# An antibody Fv against a bacterial family 2 glycosyltransferase

The starting design was an Fv set against a bacterial glycosyltransferase family 2 protein, possibly a single domain of it. Nothing was tested in an assay, and all structures and effects on binding are a model's predictions.

Target sequence: MPKISVLVAVYNTAEYLPQCLDSLLNQTLKDVEVVCVDDASTDDSLDILHQYAARDTRLKVIALDENRGQAHARNIGLSCATGDYIGFVDSDDWLGP

Starting design: VH: QVQLQQSGADLVRPGASVKLSCTASGFPLFLQSIHWVKQRPEQGLEWIGRIFPIIGETKYAPKFQDKATLTADTSSNTAYLQLSSLTSEDTAVYYCGRLTSETSWGQGTTLTVSS VL: DIVMTQSQKLMSTSVGDRVSITCKASQIVDNRLAWYQQKPGQSPKPLIYLASKRATGVPDRFTGSGSGTDFTLTINNVQSDDLADYFCLQYYNFPFTFGAGTKLELK

Predicted structure:
Amino acid sequence: MPKISVLVAVYNTAEYLPQCLDSLLNQTLKDVEVVCVDDASTDDSLDILHQYAARDTRLKVIALDENRGQAHARNIGLSCATGDYIGFVDSDDWLGP
Amino acid sequence: QVQLQQSGADLVRPGASVKLSCTASGFPLFLQSIHWVKQRPEQGLEWIGRIFPIIGETKYAPKFQDKATLTADTSSNTAYLQLSSLTSEDTAVYYCGRLTSETSWGQGTTLTVSS
Amino acid sequence: DIVMTQSQKLMSTSVGDRVSITCKASQIVDNRLAWYQQKPGQSPKPLIYLASKRATGVPDRFTGSGSGTDFTLTINNVQSDDLADYFCLQYYNFPFTFGAGTKLELK
């Protein structure tokens, strides 16, 4: 059971997404679940998410088939989160060490 | 590796109902949108609908609204297409699939409706 | 419903040729357009998604282009293995809809 679930709503943020994911997955706290909900992106966002998930089982990807906005995407991510604590991160943002 | 394994060919009588299955391996079906498609040789491909268990939604093409019922069993990682009041127009190959960058289709189930 | 029109039902070609298959949507679908290849007795095989991105394992001689309503699948240096039916799919709005298909055959 992860200690924290980090929920990331993703929509057309491919340019920033690797930096965001690297910051989340490379934290000192290894007991983390990262739940990414792709809100029907039209750029490389979903491809990037799948590449990361193939390399790291802590990353879960949910691909929506129509854009419904950030609040909806966050609620979907929250519904499958298993961590003791919930955090939200913007897909164009990142965390320092 | 991602796979969708569909149930075998079926022969049914007009007026009956049938339930076709699609079992996912390599991914949790609960987190994915699963689509169903009908194909007849001269009619091409027709999208029936999709089920998306985590969001709790099912969508149908209007043509199939009263014909098809989509369900899923997350414990068996299986999606189902139920077809009711079968007629000869329901004779077709039925596919399940994911329709994104990681697209994958099942092998198809041939349904024959005859008297 | 969004109607997807593939105006060419049958195209004849020769090995080594460049072929362009078109697909026109009755309404704007942005880049939510996919292309599939199907050979007799087989499931459809994904070729292109998001109008221009090749699916895994698809040779680079297959290219997708277009946006909005007008889309093209181009096959450069046609091989005998490319002889198949080709379908477009819009996945912008429900219900999702397919083109009627274009059959590619040898002259």
């Amino acid at each position: 059971m992860p200690k924290i679930s980090v929920l990331v709503a993703v929509y057309n943020t491919a340019e920033y997404l690797p930096q965001c994911l690297d910051s989340l997955l490379n934290q000192t706290l290894k007991d983390v679940e990262v739940v990414c909900v792709d809100d029907a992106s039209t750029d490389d966002s979903l491809d990037i998410l799948h590449q990361y998930a193939a390399r790291d089982t802590r990353l879960k990807v949910i691909a929506l088939d129509e854009n419904r906005g950030q609040a909806h995407a966050r609620n979907i991510g929250l519904s499958c989160a298993t961590g003791d604590y919930i955090g939200f991160v913007d897909s164009d943002d990142w965390l320092g060490p | 590796q991602v796979q969708l394994q569909q149930s075998g060919a079926d022969l049914v009588r007009p007026g009956a109902s049938v339930k076709l299955s699609c079992t996912a391996s390599g991914f949790p079906l609960f987190l994915q949108s699963i689509h169903w498609v009908k194909q007849r040789p001269e009619q091409g491909l027709e999208w029936i609908g999709r089920i998306f268990p985590i969001i709790g939604e099912t969508k149908y093409a209007p043509k199939f609204q009263d014909k098809a019922t989509l369900t899923a069993d997350t414990s068996s990682n299986t999606a189902y297409l139920q077809l009711s009041s079968l007629t000869s127009e329901d004779t077709a190959v039925y596919y399940c699939g994911r329709l994104t960058s990681e697209t994958s289709w099942g092998q198809g189930t041939t349904l024959t409706v005859s008297s | 419903d969004i109607v997807m029109t593939q105006s060419q039902k049958l195209m004849s070609t020769s090995v080594g040729d460049r072929v362009s298959i078109t697909c026109k949507a009755s309404q704007i679908v942005d880049n939510r357009l996919a292309w599939y290849q199907q050979k007799p007795g087989q499931s459809p095989k994904p070729l292109i998604y998001l109008a221009s991105k090749r699916a895994t394992g698809v040779p680079d001689r297959f290219t997708g282009s277009g946006s909005g309503t007008d889309f093209t699948l181009t096959i450069n240096n046609v091989q005998s293995d490319d002889l198949a039916d080709y379908f477009c799919l819009q996945y912008y709005n429900f219900p999702f809809t397919f083109g009627a298909g274009t059959k590619l055959e040898l002259k």

Numbering is sequential along each chain. Binder residues are marked VH or VL, and unmarked residues belong to the target.

VH L31, VH I54 and VH I55 covered a hydrophobic patch formed by strand residue I62 and helix residues I76 and C80, while VH F52 lay against A63 and L64. In the adjoining loop, D65 took a hydrogen bond from VH S33 and a salt bridge from VH R50, and R68 paired with VH E57. VL met the A40–T42 loop and the acidic helix after it, where VL K53 bridged D44 and D47 and VL Y49 hydrogen-bonded to D47.

Each mutant was compared with the parent, meaning the best design up to that point.

## CDR-H2 and the D65 loop

With VH I55Y + VL R32M + VL F96Y, the Fv was predicted to bind far less strongly. It could not be placed reliably on the target. In the parent, VH I55 touched I76, VL R32 hydrogen-bonded to the backbone of A40 and S41, and VL F96 had no regular partner. Methionine cannot replace those bonds, and tyrosine may have crowded I76, but the changes were not separated.

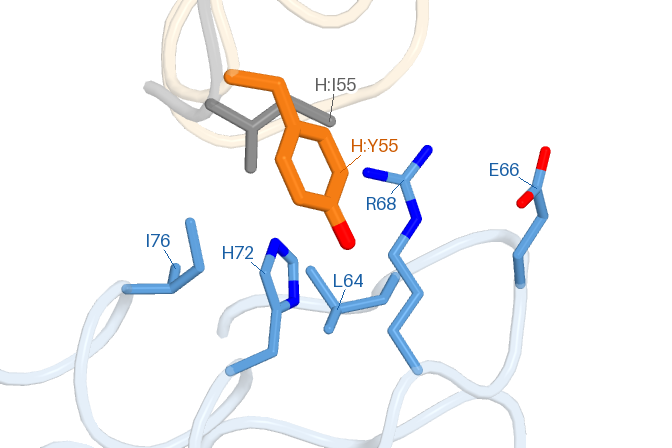
VH I55Y near L64, E66, R68, H72 and I76, with the old side chain gray, the new one orange and target residues blue. Throughout, dashed lines are the polar contacts of just the one model drawn; the description keeps to bonds found in a majority of the models.

Model output for VH S33R + VH R50T showed greatly impaired binding. No dependable arrangement of the complex emerged. Both original side chains had bonded to D65, and an arginine supplied from a different position apparently could not stand in for that pair.

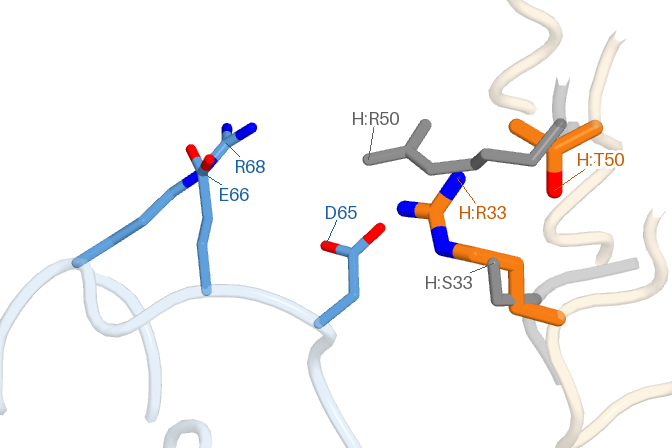
VH S33R and VH R50T beside D65, E66 and R68.

VH S33K + VH E57D was predicted to make a much poorer binder than the parent. Its placement was also uncertain. Lysine could in principle pair with D65, but like arginine it may be too long for the serine's place. The shorter aspartate may also have struggled to reach R68.

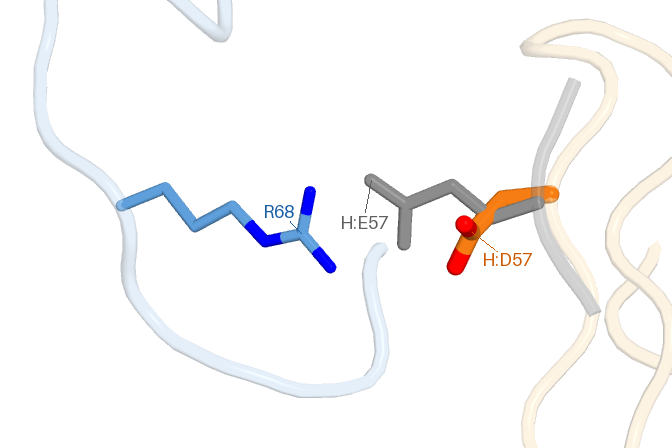
VH E57D and R68, with the mutant laid onto the parent's pose.

Scoring VH G56S suggested essentially unchanged binding. Neither glycine nor serine engaged the target consistently, and a new contact between VH S101 and L46 brought no evident benefit. The starting design remained the parent.

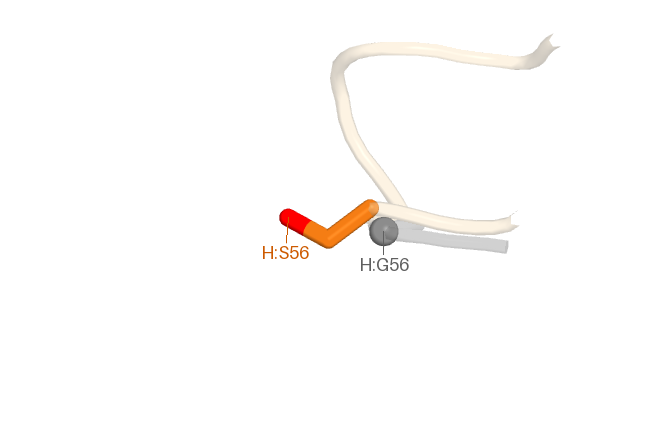
VH G56S, with no target residue close enough to be drawn.

## CDR-H3 and the VL loops

The computed call for VH E102N + VL N31L was that binding stayed about flat. The VH asparagine gave up the glutamate's contact with H50. The VL leucine lost the hydrogen bond to the T42 backbone and only grazed that residue. Neither original contact seemed essential, and the pair was not kept.

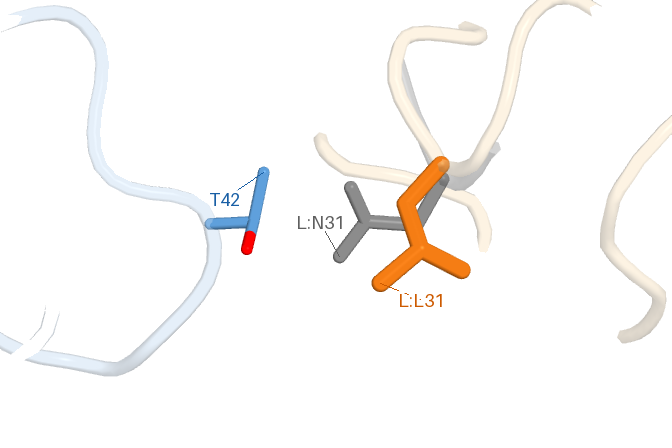
VL N31L next to T42.

Once VL F96W was made, the modelled interaction was strengthened. Phenylalanine had made no steady contact, whereas the larger indole reached D65, plausibly filling spare room beside it. VH F52 also came against D65, and VH E102 hydrogen-bonded to H50. This mutant became the parent.

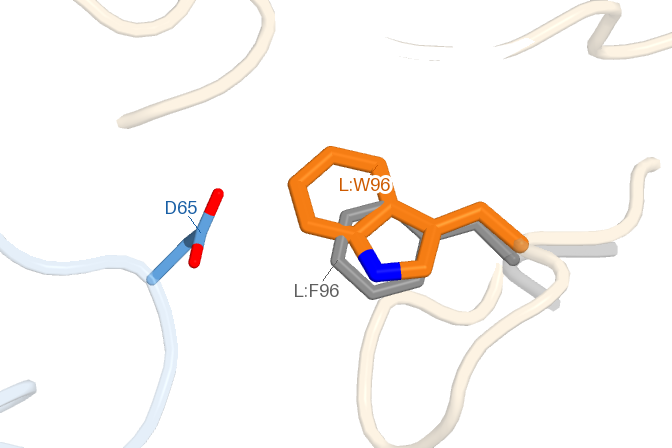
VL F96W next to D65.

## The patch around I62, I76 and C80

Given VH L31F + VH I54L, the Fv was expected to bind less strongly. The phenylalanine stayed on I62, as the leucine before it had. VH I54, however, had spanned I62, I76 and C80, and its replacement held only I62. VH F52 also left D65. The β-branched shape of isoleucine may suit this spot between strand and helix.

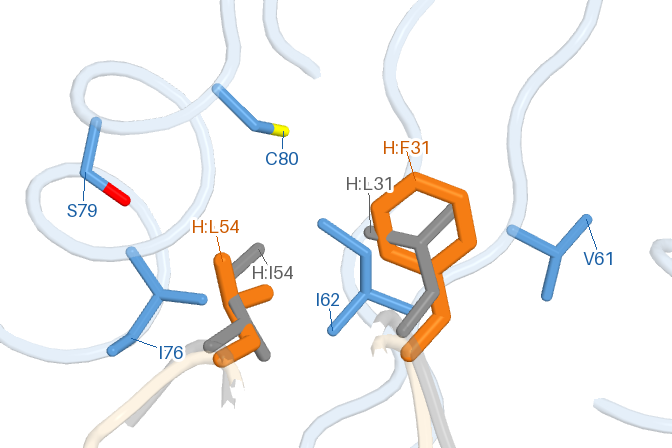
VH I54L and VH L31F among V61, I62, I76, S79 and C80.

For VH I55V + VL N31L, the model reported improved binding. The smaller valine still touched I76, while the leucine made only glancing contact with T42. VH R50 and VH K59 no longer sat close to R68, which may have eased repulsion between positive charges. Neither change was tried alone, and both were carried into the new parent.

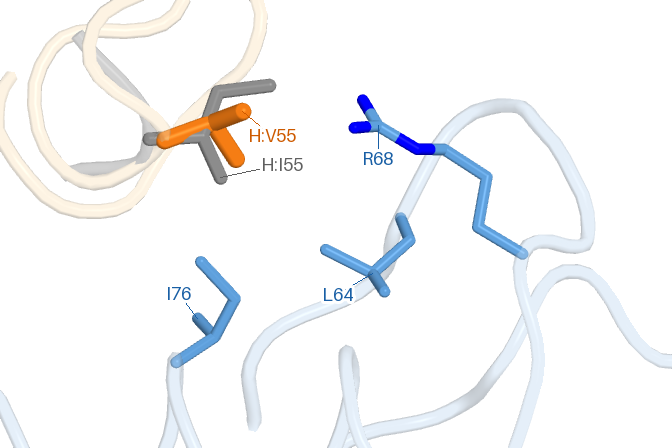
VH I55V with L64, R68 and I76.

VH L31F on its own was predicted to leave the binder about as good as the parent. The leucine had rested on K60 and I62, the ring rested on I62 and C80, and VL R32 gained a contact with T42. This even trade was not kept. It suggested that VH I54L had caused the earlier decline, although the parent had since changed.

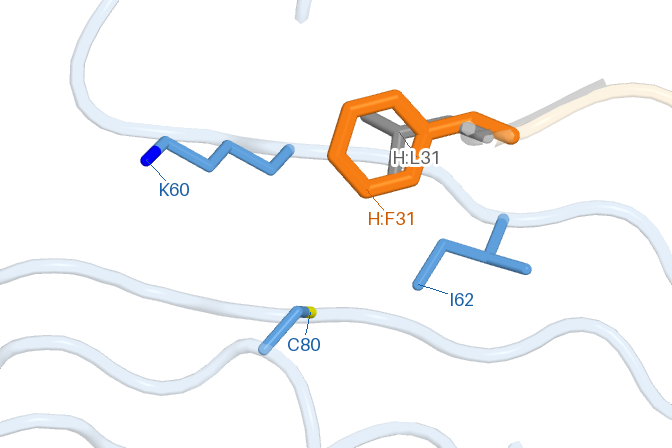
VH L31F with K60, I62 and C80.

Scoring VH H35R + VH I54N + VH K59Y pointed to much poorer binding. The model found no convincing way to seat this mutant. Asparagine put a polar group where isoleucine had covered I62, I76 and C80, a likely cost. VH H35 and VH K59 had only brushed D65 and E66 respectively, though their bulkier replacements may have contributed too.

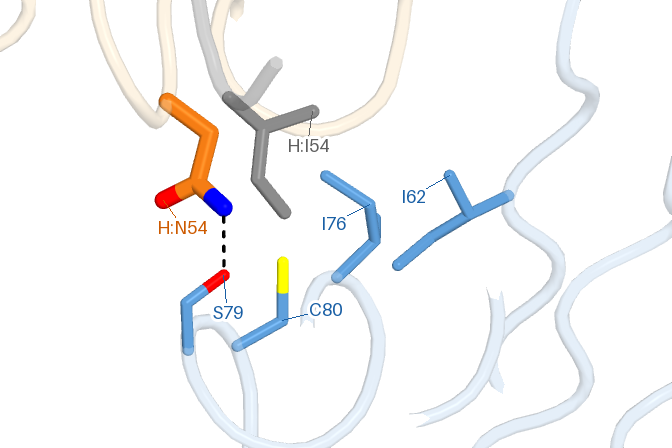
VH I54N facing I62, I76, S79 and C80.

## The D65–E66 and A40–D43 loops

For VH R50K + VH F52L + VL L50I, predicted binding was sharply down. Lysine kept the salt bridge to D65, and the VL isoleucine kept the contact with T42. VH F52 had lain along A63, L64 and D65, but leucine touched I76 instead, and VH I54 lost both I62 and I76. Removing the ring may have unsettled CDR-H2, and a new hydrogen bond from VH H35 to D65 did not compensate.

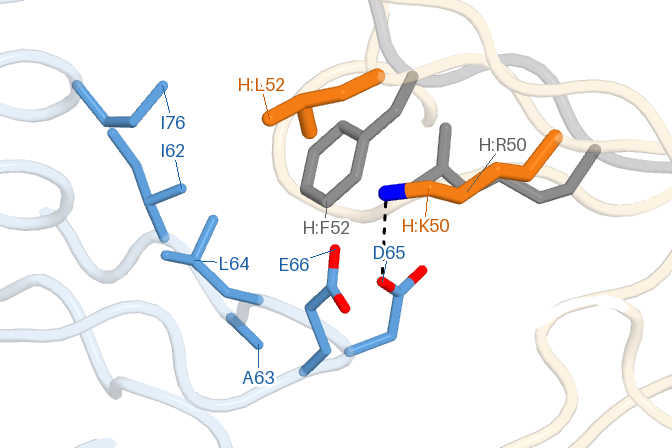
VH F52L and VH R50K with I62, A63, L64, D65, E66 and I76.

VL F94H severely undermined the modelled interaction. Phenylalanine had pressed against E66, whereas histidine only skimmed D65 and E66. VH F52 shifted from D65 toward I62, and VH R50 was again close to R68. Despite the acidic surroundings, a nonpolar ring seemed to support this loop better than a smaller polar one.

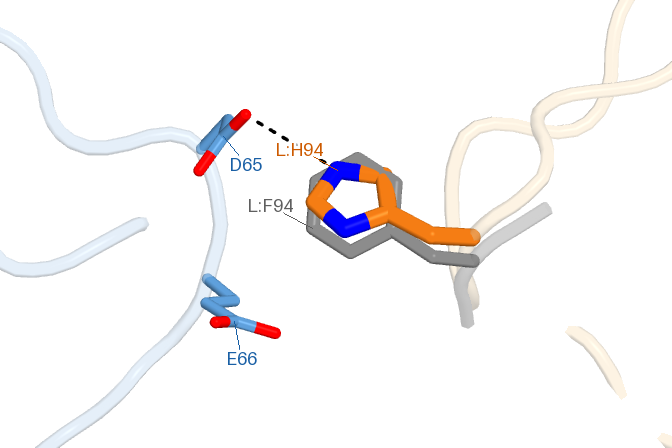
VL F94H beside D65 and E66.

Carrying VL L31V + VL L50W + VL F94Y, the Fv was predicted to bind far more weakly. Its position on the target was unresolved. In the parent, VL L50 lay against T42, VL L31 just reached it, and VL F94 met E66. Tryptophan may have been too large for the T42 loop, or the tyrosine hydroxyl poorly accommodated near E66.

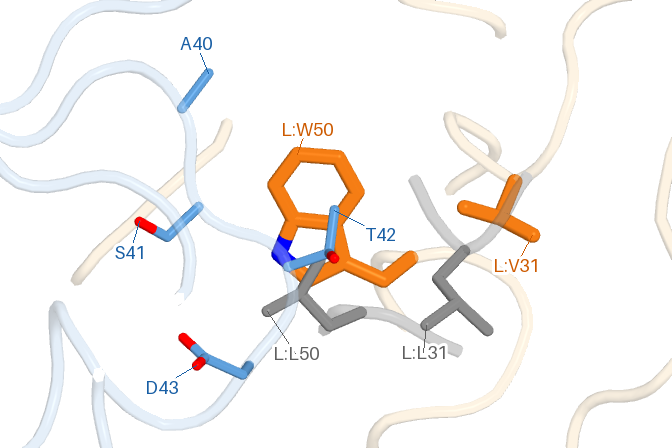
VL L50W and VL L31V near A40, S41, T42 and D43.

## CDR-H1 and CDR-H3

Model output for VH P28T + VH L31F + VH Q32E indicated improved binding. The phenylalanine met C80 in place of the leucine's K60 and I62, while VH positions 28 and 32 had no steady contact before or after. VH S33 and VH L99 closed in on D65, and VH S101 hydrogen-bonded to D47, as VL R32 left A40 and VL W96 left D65.

Since VH L31F alone had been neutral, the other changes probably mattered, perhaps by reshaping CDR-H1 or drawing the Fv into a different seating. All three passed into the new parent.

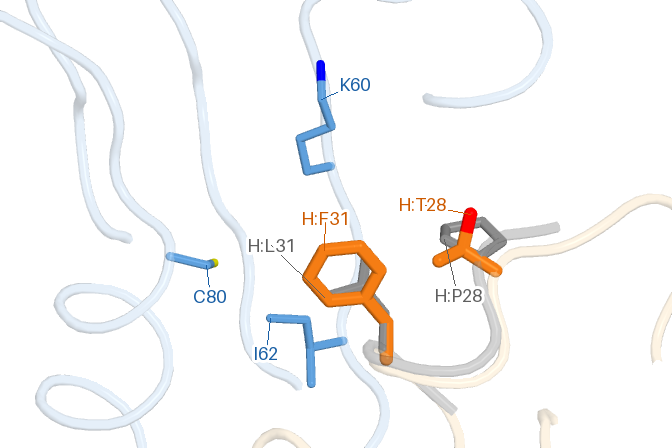
VH L31F and VH P28T with K60, I62 and C80.

Against this parent, VH F30R was predicted to give a poorer binder. Phenylalanine had no regular target contact, and arginine scarcely reached C80. VH L99 lost D65 and VL L31 lost T42, while VL R32 returned to A40 and VL W96 to D65. The effect was probably indirect, with the ring having supported the shape of CDR-H1.

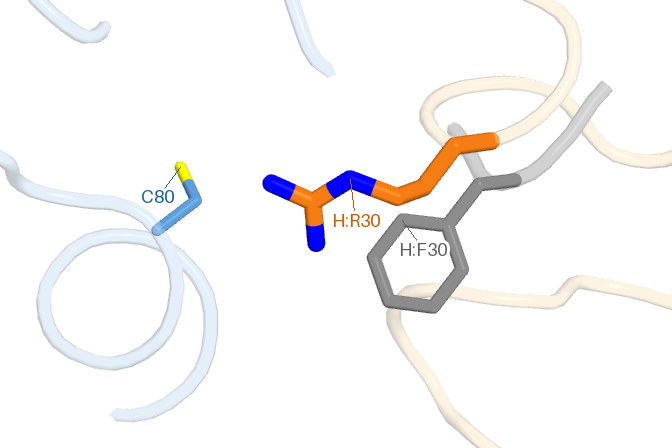
VH F30R near C80.

Scoring VH L99A + VL L31I suggested poorer binding. The isoleucine touched T42 as leucine had, but alanine lost the contact with D65, making it the likelier cause. VL Y49 also stopped resting against D47, and VL R32 regained A40 without offsetting the losses.

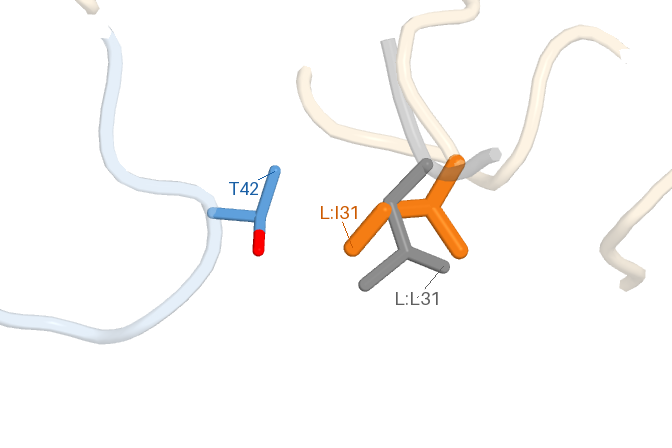
VL L31I next to T42.

## The final design and its interface

The best design combined VH P28T + VH L31F + VH Q32E + VH I55V with VL N31L + VL F96W. It was predicted to bind far better than the starting design, with a confidently modelled interface.

Final design: VH: QVQLQQSGADLVRPGASVKLSCTASGFTLFFESIHWVKQRPEQGLEWIGRIFPIVGETKYAPKFQDKATLTADTSSNTAYLQLSSLTSEDTAVYYCGRLTSETSWGQGTTLTVSS VL: DIVMTQSQKLMSTSVGDRVSITCKASQIVDLRLAWYQQKPGQSPKPLIYLASKRATGVPDRFTGSGSGTDFTLTINNVQSDDLADYFCLQYYNFPWTFGAGTKLELK

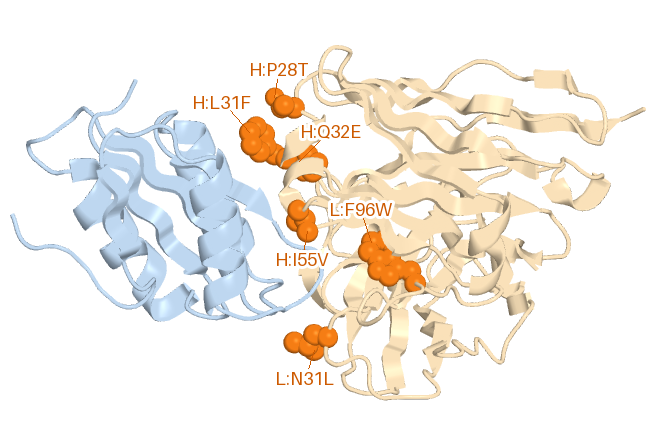
The final complex, with the target pale blue, the binder pale orange and side chains that differ from the start as orange spheres.

The predictions favored enclosing D65 with a small hydrogen-bonding residue at VH 33, a positive charge at VH 50, an aromatic ring at VH 52 and leucine at VH 99. Next door, E66 took phenylalanine at VL 94 and a second salt bridge from VH R50, while R68 paired with VH E57. Tryptophan was preferred to phenylalanine at VL 96, although its contact with D65 did not persist.

On the hydrophobic patch, the model favored isoleucine at VH 54 over I76 and C80, with leucine or phenylalanine at VH 31 and a compact aliphatic residue at VH 55. The acidic helix was met by VL K53 at D44 and D47, with hydrogen bonds to D47 from VL Y49 and VH S101. Leucines at VL 31 and VL 50 covered T42.

The clearest substitutions to avoid, as computed, were histidine at VL 94 and arginine at VH 30. Long basic side chains at VH 33, replacements for VH F52, VH I54 or VH L99, and large rings at VH 55 or VL 50 also looked unfavorable, but were seen only alongside other changes.